# Editing a minibinder against the methyltransferase RsmD

Our target is RsmD, the 16S rRNA guanine(966)-N2 methyltransferase from Kosmotoga, or possibly one domain of it: MLTITGGTLKGRRISTTPRKVTRYTPNIARKALFDIIPVPDKFLDVFSGSGIVAFEALSRGTSDVVCVDSSKVSVRTIYKNASELDLEKHIKVICKDFRRAFIDIEKNGQNFDVIFADPPFRKDYVDDFLKYLMVHKKLLNTSTVIIVETSENEAVKLKNEMIEGFKFIDQRKYGGVFLNFLKVIK

And here is our starting design, a 66-residue minibinder: MTEEERDRLIERLMDIGWDDPSLLSEKQRENLNVVAAKLVMGEYERALEYAKEQGLEAVVAALEAA

Computed backbone of the complex, before any changes:
């Protein structure tokens, strides 16, 4: 069972889904992430799963979160957790493929200080996410940091084959996952 | 209400919240999420009551059509 590691909801438990059996953002990685970054005001969580990263952000002082996940089970789990934490008014949810979700978000004029993505390890989702983000630049502001959680193999590929328009600013390993910190080249 | 029916209703509420940026104020979008959460928790009657109390006309219409 995953718990919130810091902030006003520290120690609160989050219900999870079986959707992410092989991996997840472990407590150590999530704690380290939010210890490293300035607390974002607006946070986008792509491939959100149970919403644990989004709820951690809110606990640490983030004002608003948007969660994107194409799974109805994930969306129900996010709303269940939000209800139990009394955070329904601070979390917005889109149950769509991220490519369609980005259109809706741009149409609504929303941009983010941090964009976090934990795509499935299979398929080319990391590449697709980054390429599609580049065509939806209205989601970005001047300070936006993009954080992609990957396996080791994907982290090596990402570093060696950086998608055009992005630059690496940091890469950290925690408990078998890698956090890859990127910014868009202006 | 079956889980499938509930899921479709939640999806319609999300469409209401995201499809037209001028339709809902920020406060109304916050209140729509409360409706969605109540539906997930199995509280249809409370969700409808809340939507009516908050004046969410498009949401009320979607709930009553279900």
């Amino acid at each position: 069972m995953l718990t919130i590691t810091g902030g006003t909801l520290k120690g609160r438990r989050i219900s999870t889904t079986p959707r992410k059996v092989t991996r997840y953002t472990p407590n150590i990685a999530r704690k380290a992430l939010f210890d490293i970054i300035p607390v974002p005001d607006k946070f986008l969580d792509v491939f959100s799963g149970s919403g644990i990263v989004a709820f951690e952000a809110l606990s640490r002082g983030t004002s608003d979160v948007v969660c994107v996940d194409s799974s109805k089970v994930s969306v129900r789990t996010i709303y269940k957790n939000a209800s139990e934490l009394d955070l329904e008014k601070h979390i917005k949810v889109i149950c769509k493929d991220f490519r369609r979700a980005f259109i809706d978000i741009e149409k609504n004029g929303q941009n983010f200080d941090v964009i976090f993505a934990d795509p499935p390890f299979r398929k080319d989702y990391v590449d697709d996410f980054l390429k599609y983000l580049m065509v939806h630049k209205k989601l970005l502001n001047t300070s936006t940091v993009i954080i992609v959680e990957t396996s080791e193999n994907e982290a090596v590929k990402l570093k060696n084959e950086m998608i055009e328009g992005f630059k690496f600013i940091d890469q950290r390993k925690y408990g078998g996952v890698f956090l890859n910190f990127l910014k868009v080249i202006k | 209400m079956t889980e499938e029916e509930r899921d479709r209703l939640i999806e319609r509420l999300m469409d209401i919240g995201w499809d037209d940026p001028s339709l809902l104020s920020e406060k109304q979008r916050e209140n729509l999420n409360v409706v969605a959460a109540k539906l997930v928790m199995g509280e249809y009657e409370r969700a409808l009551e809340y939507a009516k109390e908050q004046g969410l006309e498009a949401v009320v219409a979607a709930l009553e059509a279900a």

Let's look at the site. A target helix presents K72, R76, Y79 and K80. A loop carrying E88 and K89 leads into a strand from K92 to C95, and beyond that lie K96 and another helix with D104, K107 and N108. The binder lays its first two helices across this surface. Throughout, residues numbered above 70 are the target's, and the rest are the binder's.

Every structure and every verdict on binding here is computed, and none is measured. Each trial edits the best design so far, which we'll call the reference, and is compared with it.

## G17→M

We begin in the binder's first helix, where G17 just grazes the target's N108. With methionine there, predicted binding is essentially unchanged. M17 reaches K92, but that contact brings no evident gain, so we keep glycine.

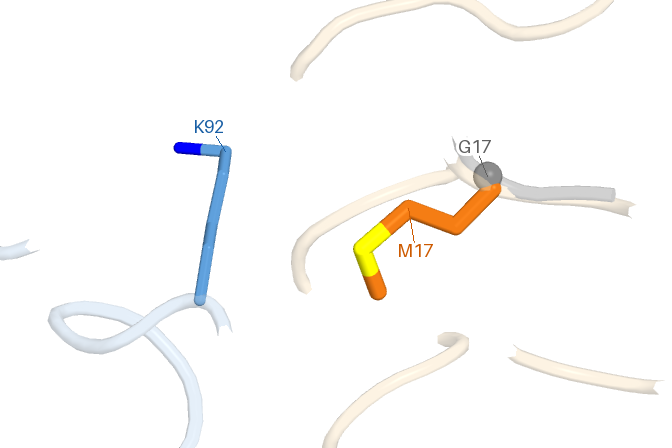
G17→M beside the target's K92, with the old side chain in gray, the new in orange and target residues in blue. These views use one predicted model apiece and draw its polar contacts as dashes; some don't hold up in repeat predictions, and the text doesn't count them.

## P21→A

P21 sits in the loop after that helix, resting against K107 and N108. The alanine variant is predicted to bind much more weakly. A21 only brushes N108, and nearby D19 loses its backbone hydrogen bond to K107. Proline's ring probably both supplies contact and holds the turn in shape, so it stays.

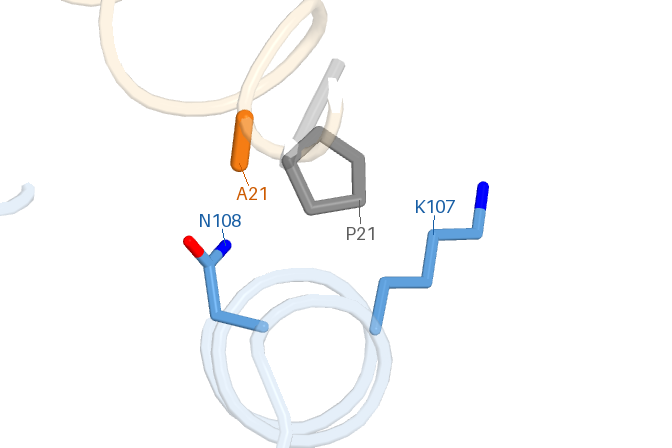
P21→A with the target's K107 and N108.

## R6→K

R6, in the first helix, makes no lasting contact with the target. The predicted effect of lysine is neutral. K6 makes none either, as we might expect of a similar side chain away from the interface, and the reference stands.

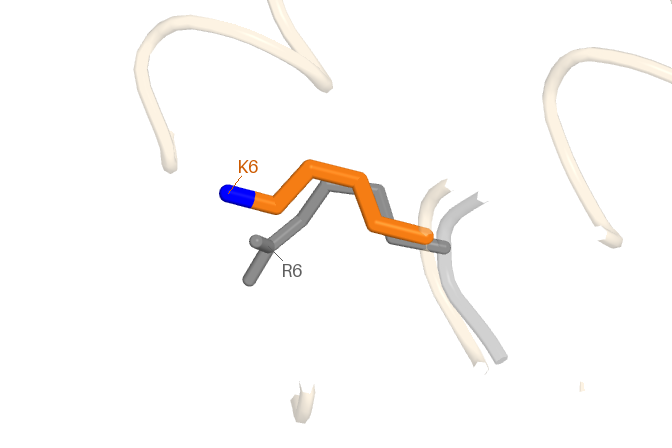
R6→K, with no target residue near enough to draw.

## E11→K + E30→M

Now two edits together. E11, in the first helix, hardly reaches K72, while E30, in the second, lies against K89. The predicted effect is positive, and this becomes the reference. K11 packs against K72 and C95 and hydrogen bonds to the C95 backbone, while M30 touches both K89 and K92. This trial alone cannot say which edit helps.

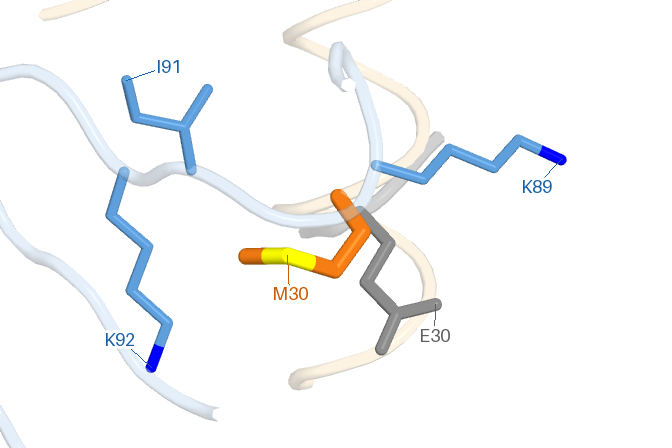
E30→M with the target's K89, I91 and K92.

## M30→E

Next, M30, lying against K89 and K92, goes back to glutamate. This design is predicted to bind more tightly, and we carry it forward. E30 touches only K89, but an acid plausibly suits these lysine-rich surroundings better.

We have also isolated E11→K, now the only difference from the start, so it earns the credit for the earlier gain. Lysine's long chain and amino group seem well suited to reaching a backbone carbonyl on the target's strand.

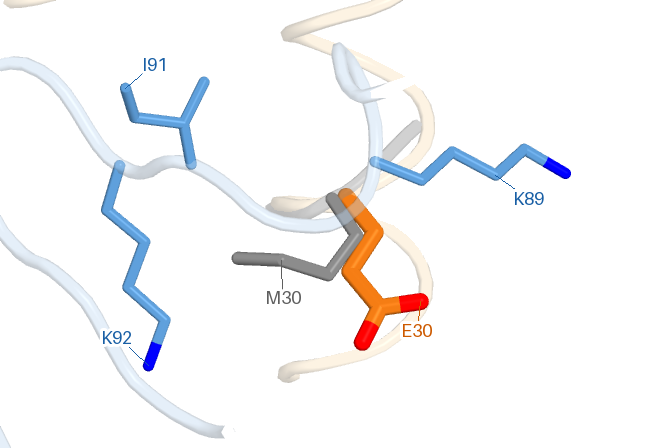
M30→E with the target's K89, I91 and K92.

## W18→K

W18, near the end of the first helix, nestles among target residues including K92, I94, D104, I105 and N108, and hydrogen bonds to the V93 backbone. With lysine, the predicted effect is strongly negative. The binder no longer settles into a reliable pose, so there are no new contacts to read. Presumably a thin, charged chain cannot replace a broad ring in this partly nonpolar pocket. We keep tryptophan.

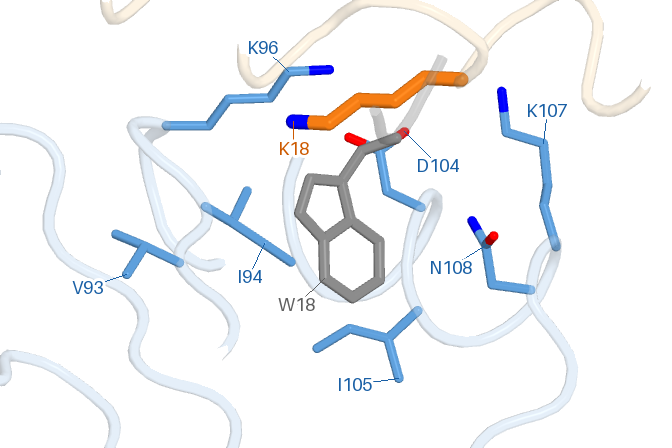
W18→K laid onto the reference's pose, with target residues including V93, I94, D104 and N108.

## E26→D

E26, in the second helix, forms a salt bridge with K92. Shortening it to aspartate leaves predicted binding about where it was. D26 has no steady contact, which suggests that the bridge contributes little. The reference stands.

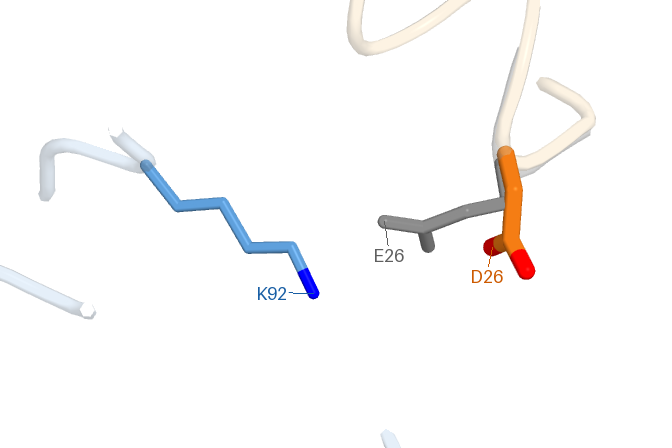
E26→D with the target's K92.

## M14→I

Back in the first helix, M14 lies against Y79 and V93. The isoleucine variant is predicted to bind more tightly and becomes the reference. I14 touches the same partners, while elsewhere R8 gains contact with K72 and N33 with E88, and a few other contacts drop away. That doesn't clearly explain the gain; perhaps a stiffer, branched side chain fits this nonpolar patch better.

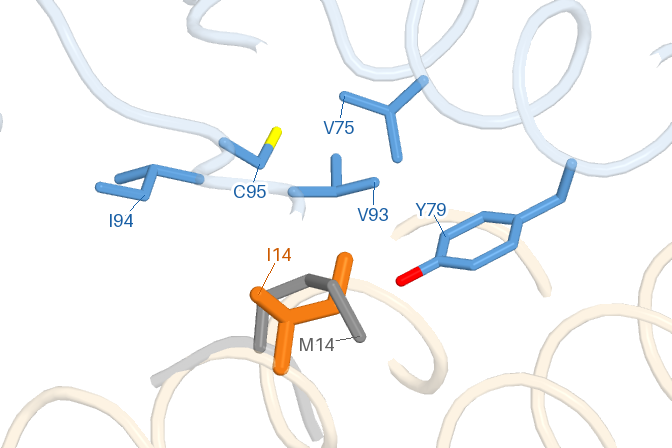
M14→I with the target's V75, Y79, V93, I94 and C95.

## D19→W

D19, ending the first helix, has mixed surroundings: a salt bridge with K96, a like charge nearby in D104, and a backbone hydrogen bond to K107. Tryptophan here is predicted to bind far more weakly. W19 retains only the backbone bond. Losing the salt bridge, with no new packing in return, likely outweighs any relief from D104. Aspartate stays.

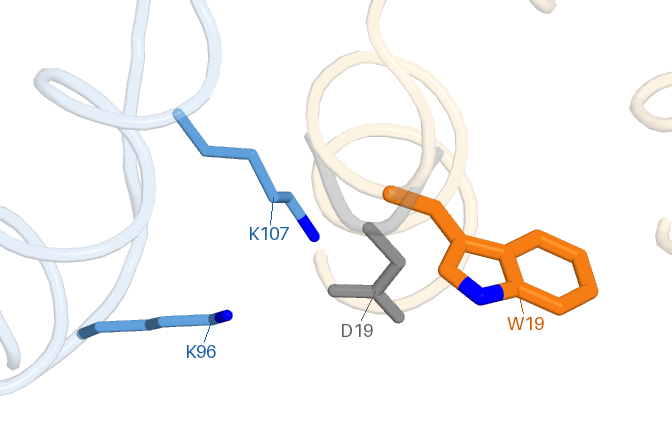
D19→W with the target's K96 and K107.

## V34→L + Y50→M

V34, in the second helix, rests on K89, which Y50, in the third, only skims. For this pair the predicted effect is strongly negative, and we keep neither. L34 touches both E88 and K89, while M50 has no steady contact. Those contacts don't explain the drop, and either edit could be responsible.

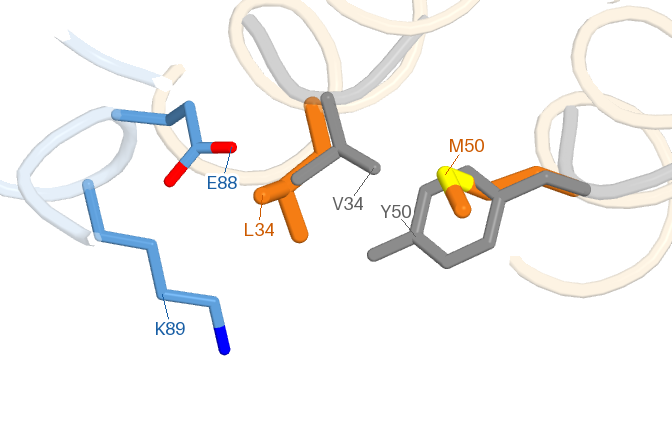
V34→L + Y50→M with the target's E88 and K89.

## R8→M

R8, in the first helix, leans on K72. Swapping in methionine makes no real difference to predicted binding. M8 leans on K72 too, so the charge here seems dispensable. We stay with the reference.

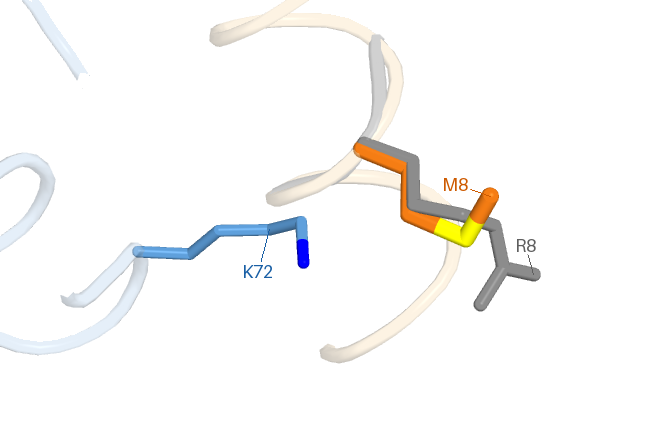
R8→M with the target's K72.

## D7→N + N33→W

D7, in the first helix, packs against K72 and R76 and forms a salt bridge with R76. N33, in the second, packs against Y79 and E88 and hydrogen bonds to Y79 and the backbones of E88 and I91. The double variant is predicted to bind much more weakly, and we set it aside. No dependable pose emerges. A lost charge and a bulky ring in a snug polar site are both plausible causes, but this trial cannot separate them.

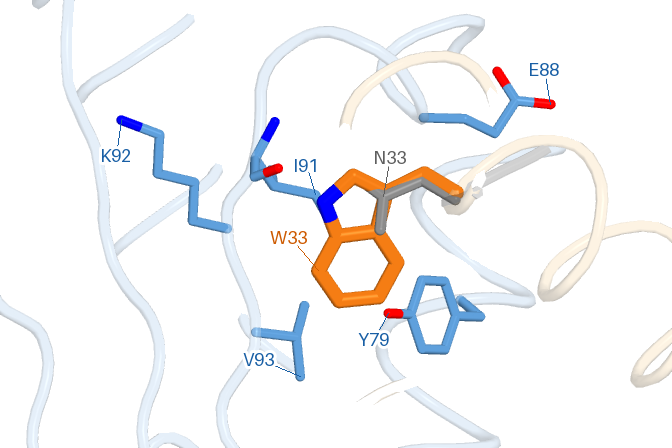
N33→W laid onto the reference's pose, with the target's Y79, E88, I91, K92 and V93.

## E26→D

This edit comes up again, now with I14 present, and E26 still pairs with K92. Predicted binding is once more about the same. D26 again loses the bridge at no apparent cost, and the reference is unchanged.

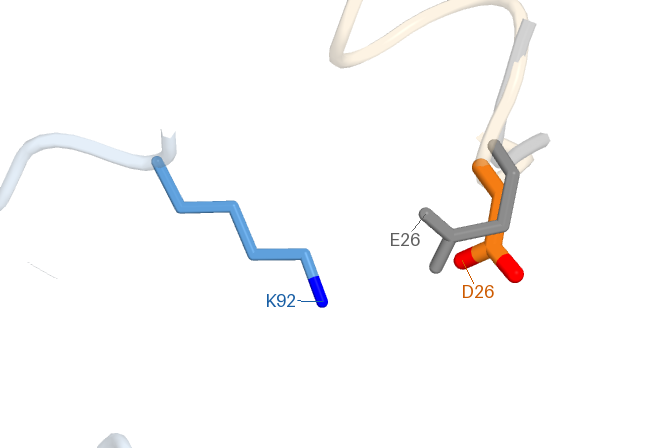
E26→D beside the target's K92.

## D7→N

Here we change D7 alone, with its packing against K72 and its salt bridge to R76. The predicted effect is negative, so aspartate stays. N7 holds on to K72 but loses R76. The two side chains are nearly the same size, which points to charge as what matters. This loss is smaller than the earlier pair's, suggesting that N33→W added harm of its own.

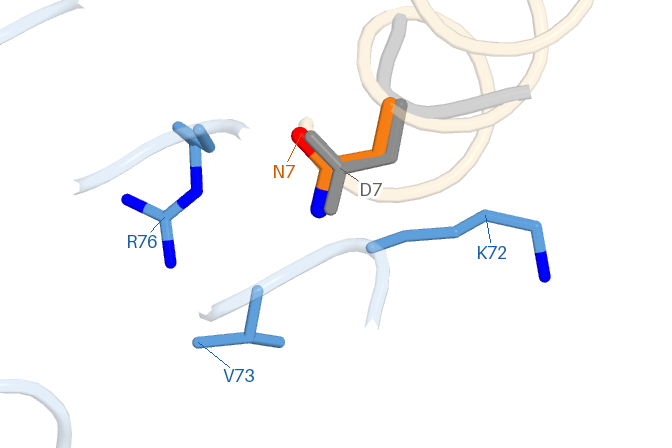
D7→N with the target's K72, V73 and R76.

## W18→S + A37→S

W18 now packs against K92, I94, D104 and N108, still bonded to the V93 backbone. A37, in the second helix, lightly touches Y79, S83 and E88. With serine at both, the design is predicted to bind more weakly, and we keep neither. S18 contacts only D104, while S37 behaves much like alanine. The emptied pocket is the likelier cause, though the edits aren't separated.

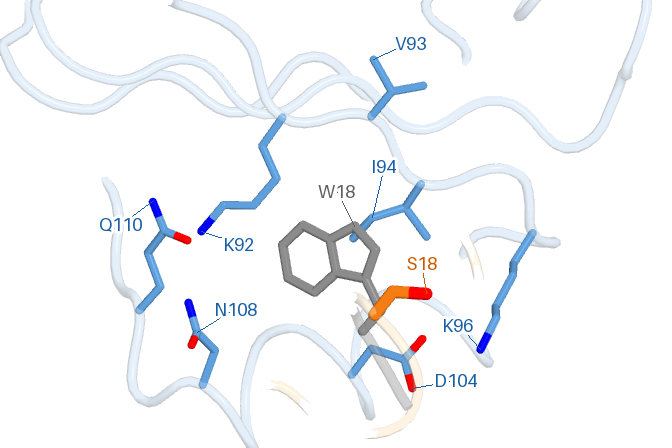
W18→S with target residues including K92, V93, I94, D104 and N108.

## K27→W + A37→Y

Both positions are in the second helix. K27 sits near the like-charged K89, and A37 grazes Y79, S83 and E88. Together, the aromatic replacements have a large negative predicted effect and are dropped. The model finds no convincing placement for the binder. Tyrosine may crowd the space alanine occupied, but we cannot rule out W27.

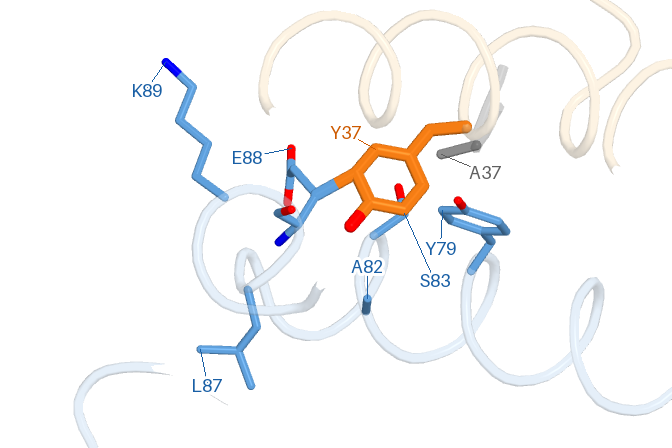
A37→Y with target residues including Y79, S83, E88 and K89.

## K11→L + W18→F

K11 packs against K72 and C95 and bonds to the C95 backbone. W18 fills its pocket by I94 and bonds to the V93 backbone. This variant is predicted to bind far more weakly, so the reference stands. L11 retains lysine's packing partners, and F18 keeps K92 and I94 but loses D104 and N108. Neither side chain can donate a hydrogen bond, and both bonds to the strand disappear. That may explain the loss, though we can't apportion it.

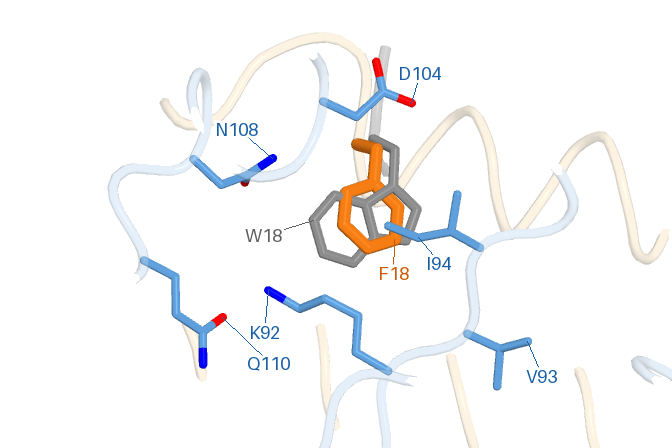
W18→F with target residues including K92, V93, I94, D104 and N108.

## V34→R

We return to V34 and its contact with K89. With arginine, the predicted effect is negative, and valine stays. R34 forms a salt bridge with E88, but the K89 contact goes, as does the hydrogen bond from R29 to N108. Perhaps a longer side chain disturbs how the helix sits, which would also fit the earlier leucine variant.

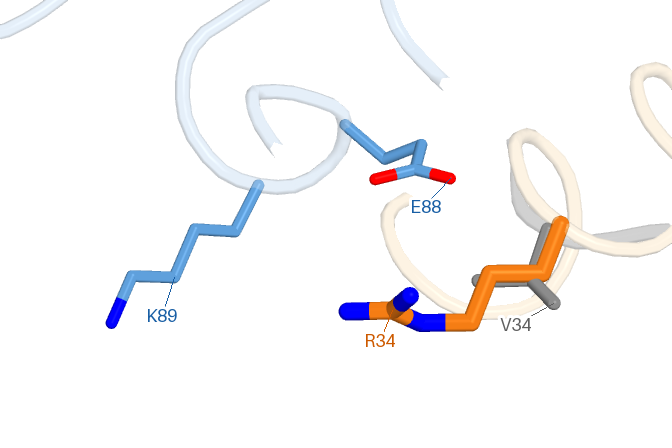
V34→R with the target's E88 and K89.

## What this target wants

The best design overall carries E11→K + M14→I. It is predicted to bind much more tightly than the start, with a confidently modelled interface.

Here is its sequence: MTEEERDRLIKRLIDIGWDDPSLLSEKQRENLNVVAAKLVMGEYERALEYAKEQGLEAVVAALEAA

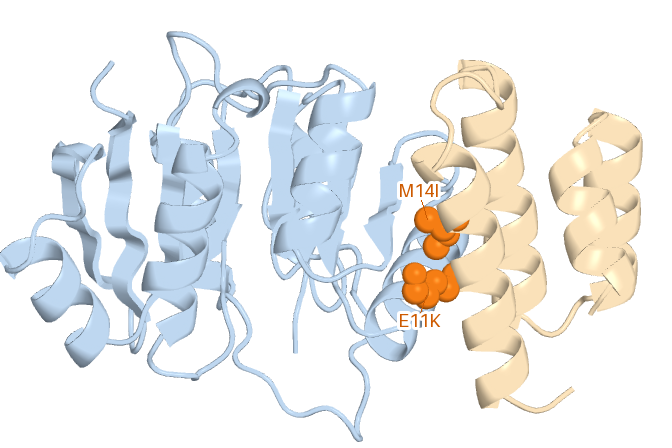
The final complex, with the target in pale blue, the binder in pale orange and the side chains that differ from the start as orange spheres.

So what do the predictions favor? Along the target's strand, they favor side chains that both pack and hydrogen bond to the backbone: lysine at binder position 11, reaching C95, and tryptophan at 18, reaching V93. Between them, isoleucine at 14 suits the nonpolar patch of Y79 and V93.

On either side, they favor acids facing the target's positive charges, with D7 at R76 and D19 at K96, and glutamate over methionine at 30, beside K89. They also favor proline at 21, against K107 and N108. In the second helix, they support keeping the small polar N33, the compact V34 and the small A37, though the evidence for 33 and 37 comes only from paired edits.

The predictions discourage replacing W18 or P21, removing the charge at 7 or 19, and adding bulk where the second helix meets the target. Positions 6, 8, 17 and 26 tolerate the substitutions tried. And an added contact is no promise of tighter predicted binding: M17 gains one to no effect, and R34 makes a new salt bridge yet fares worse.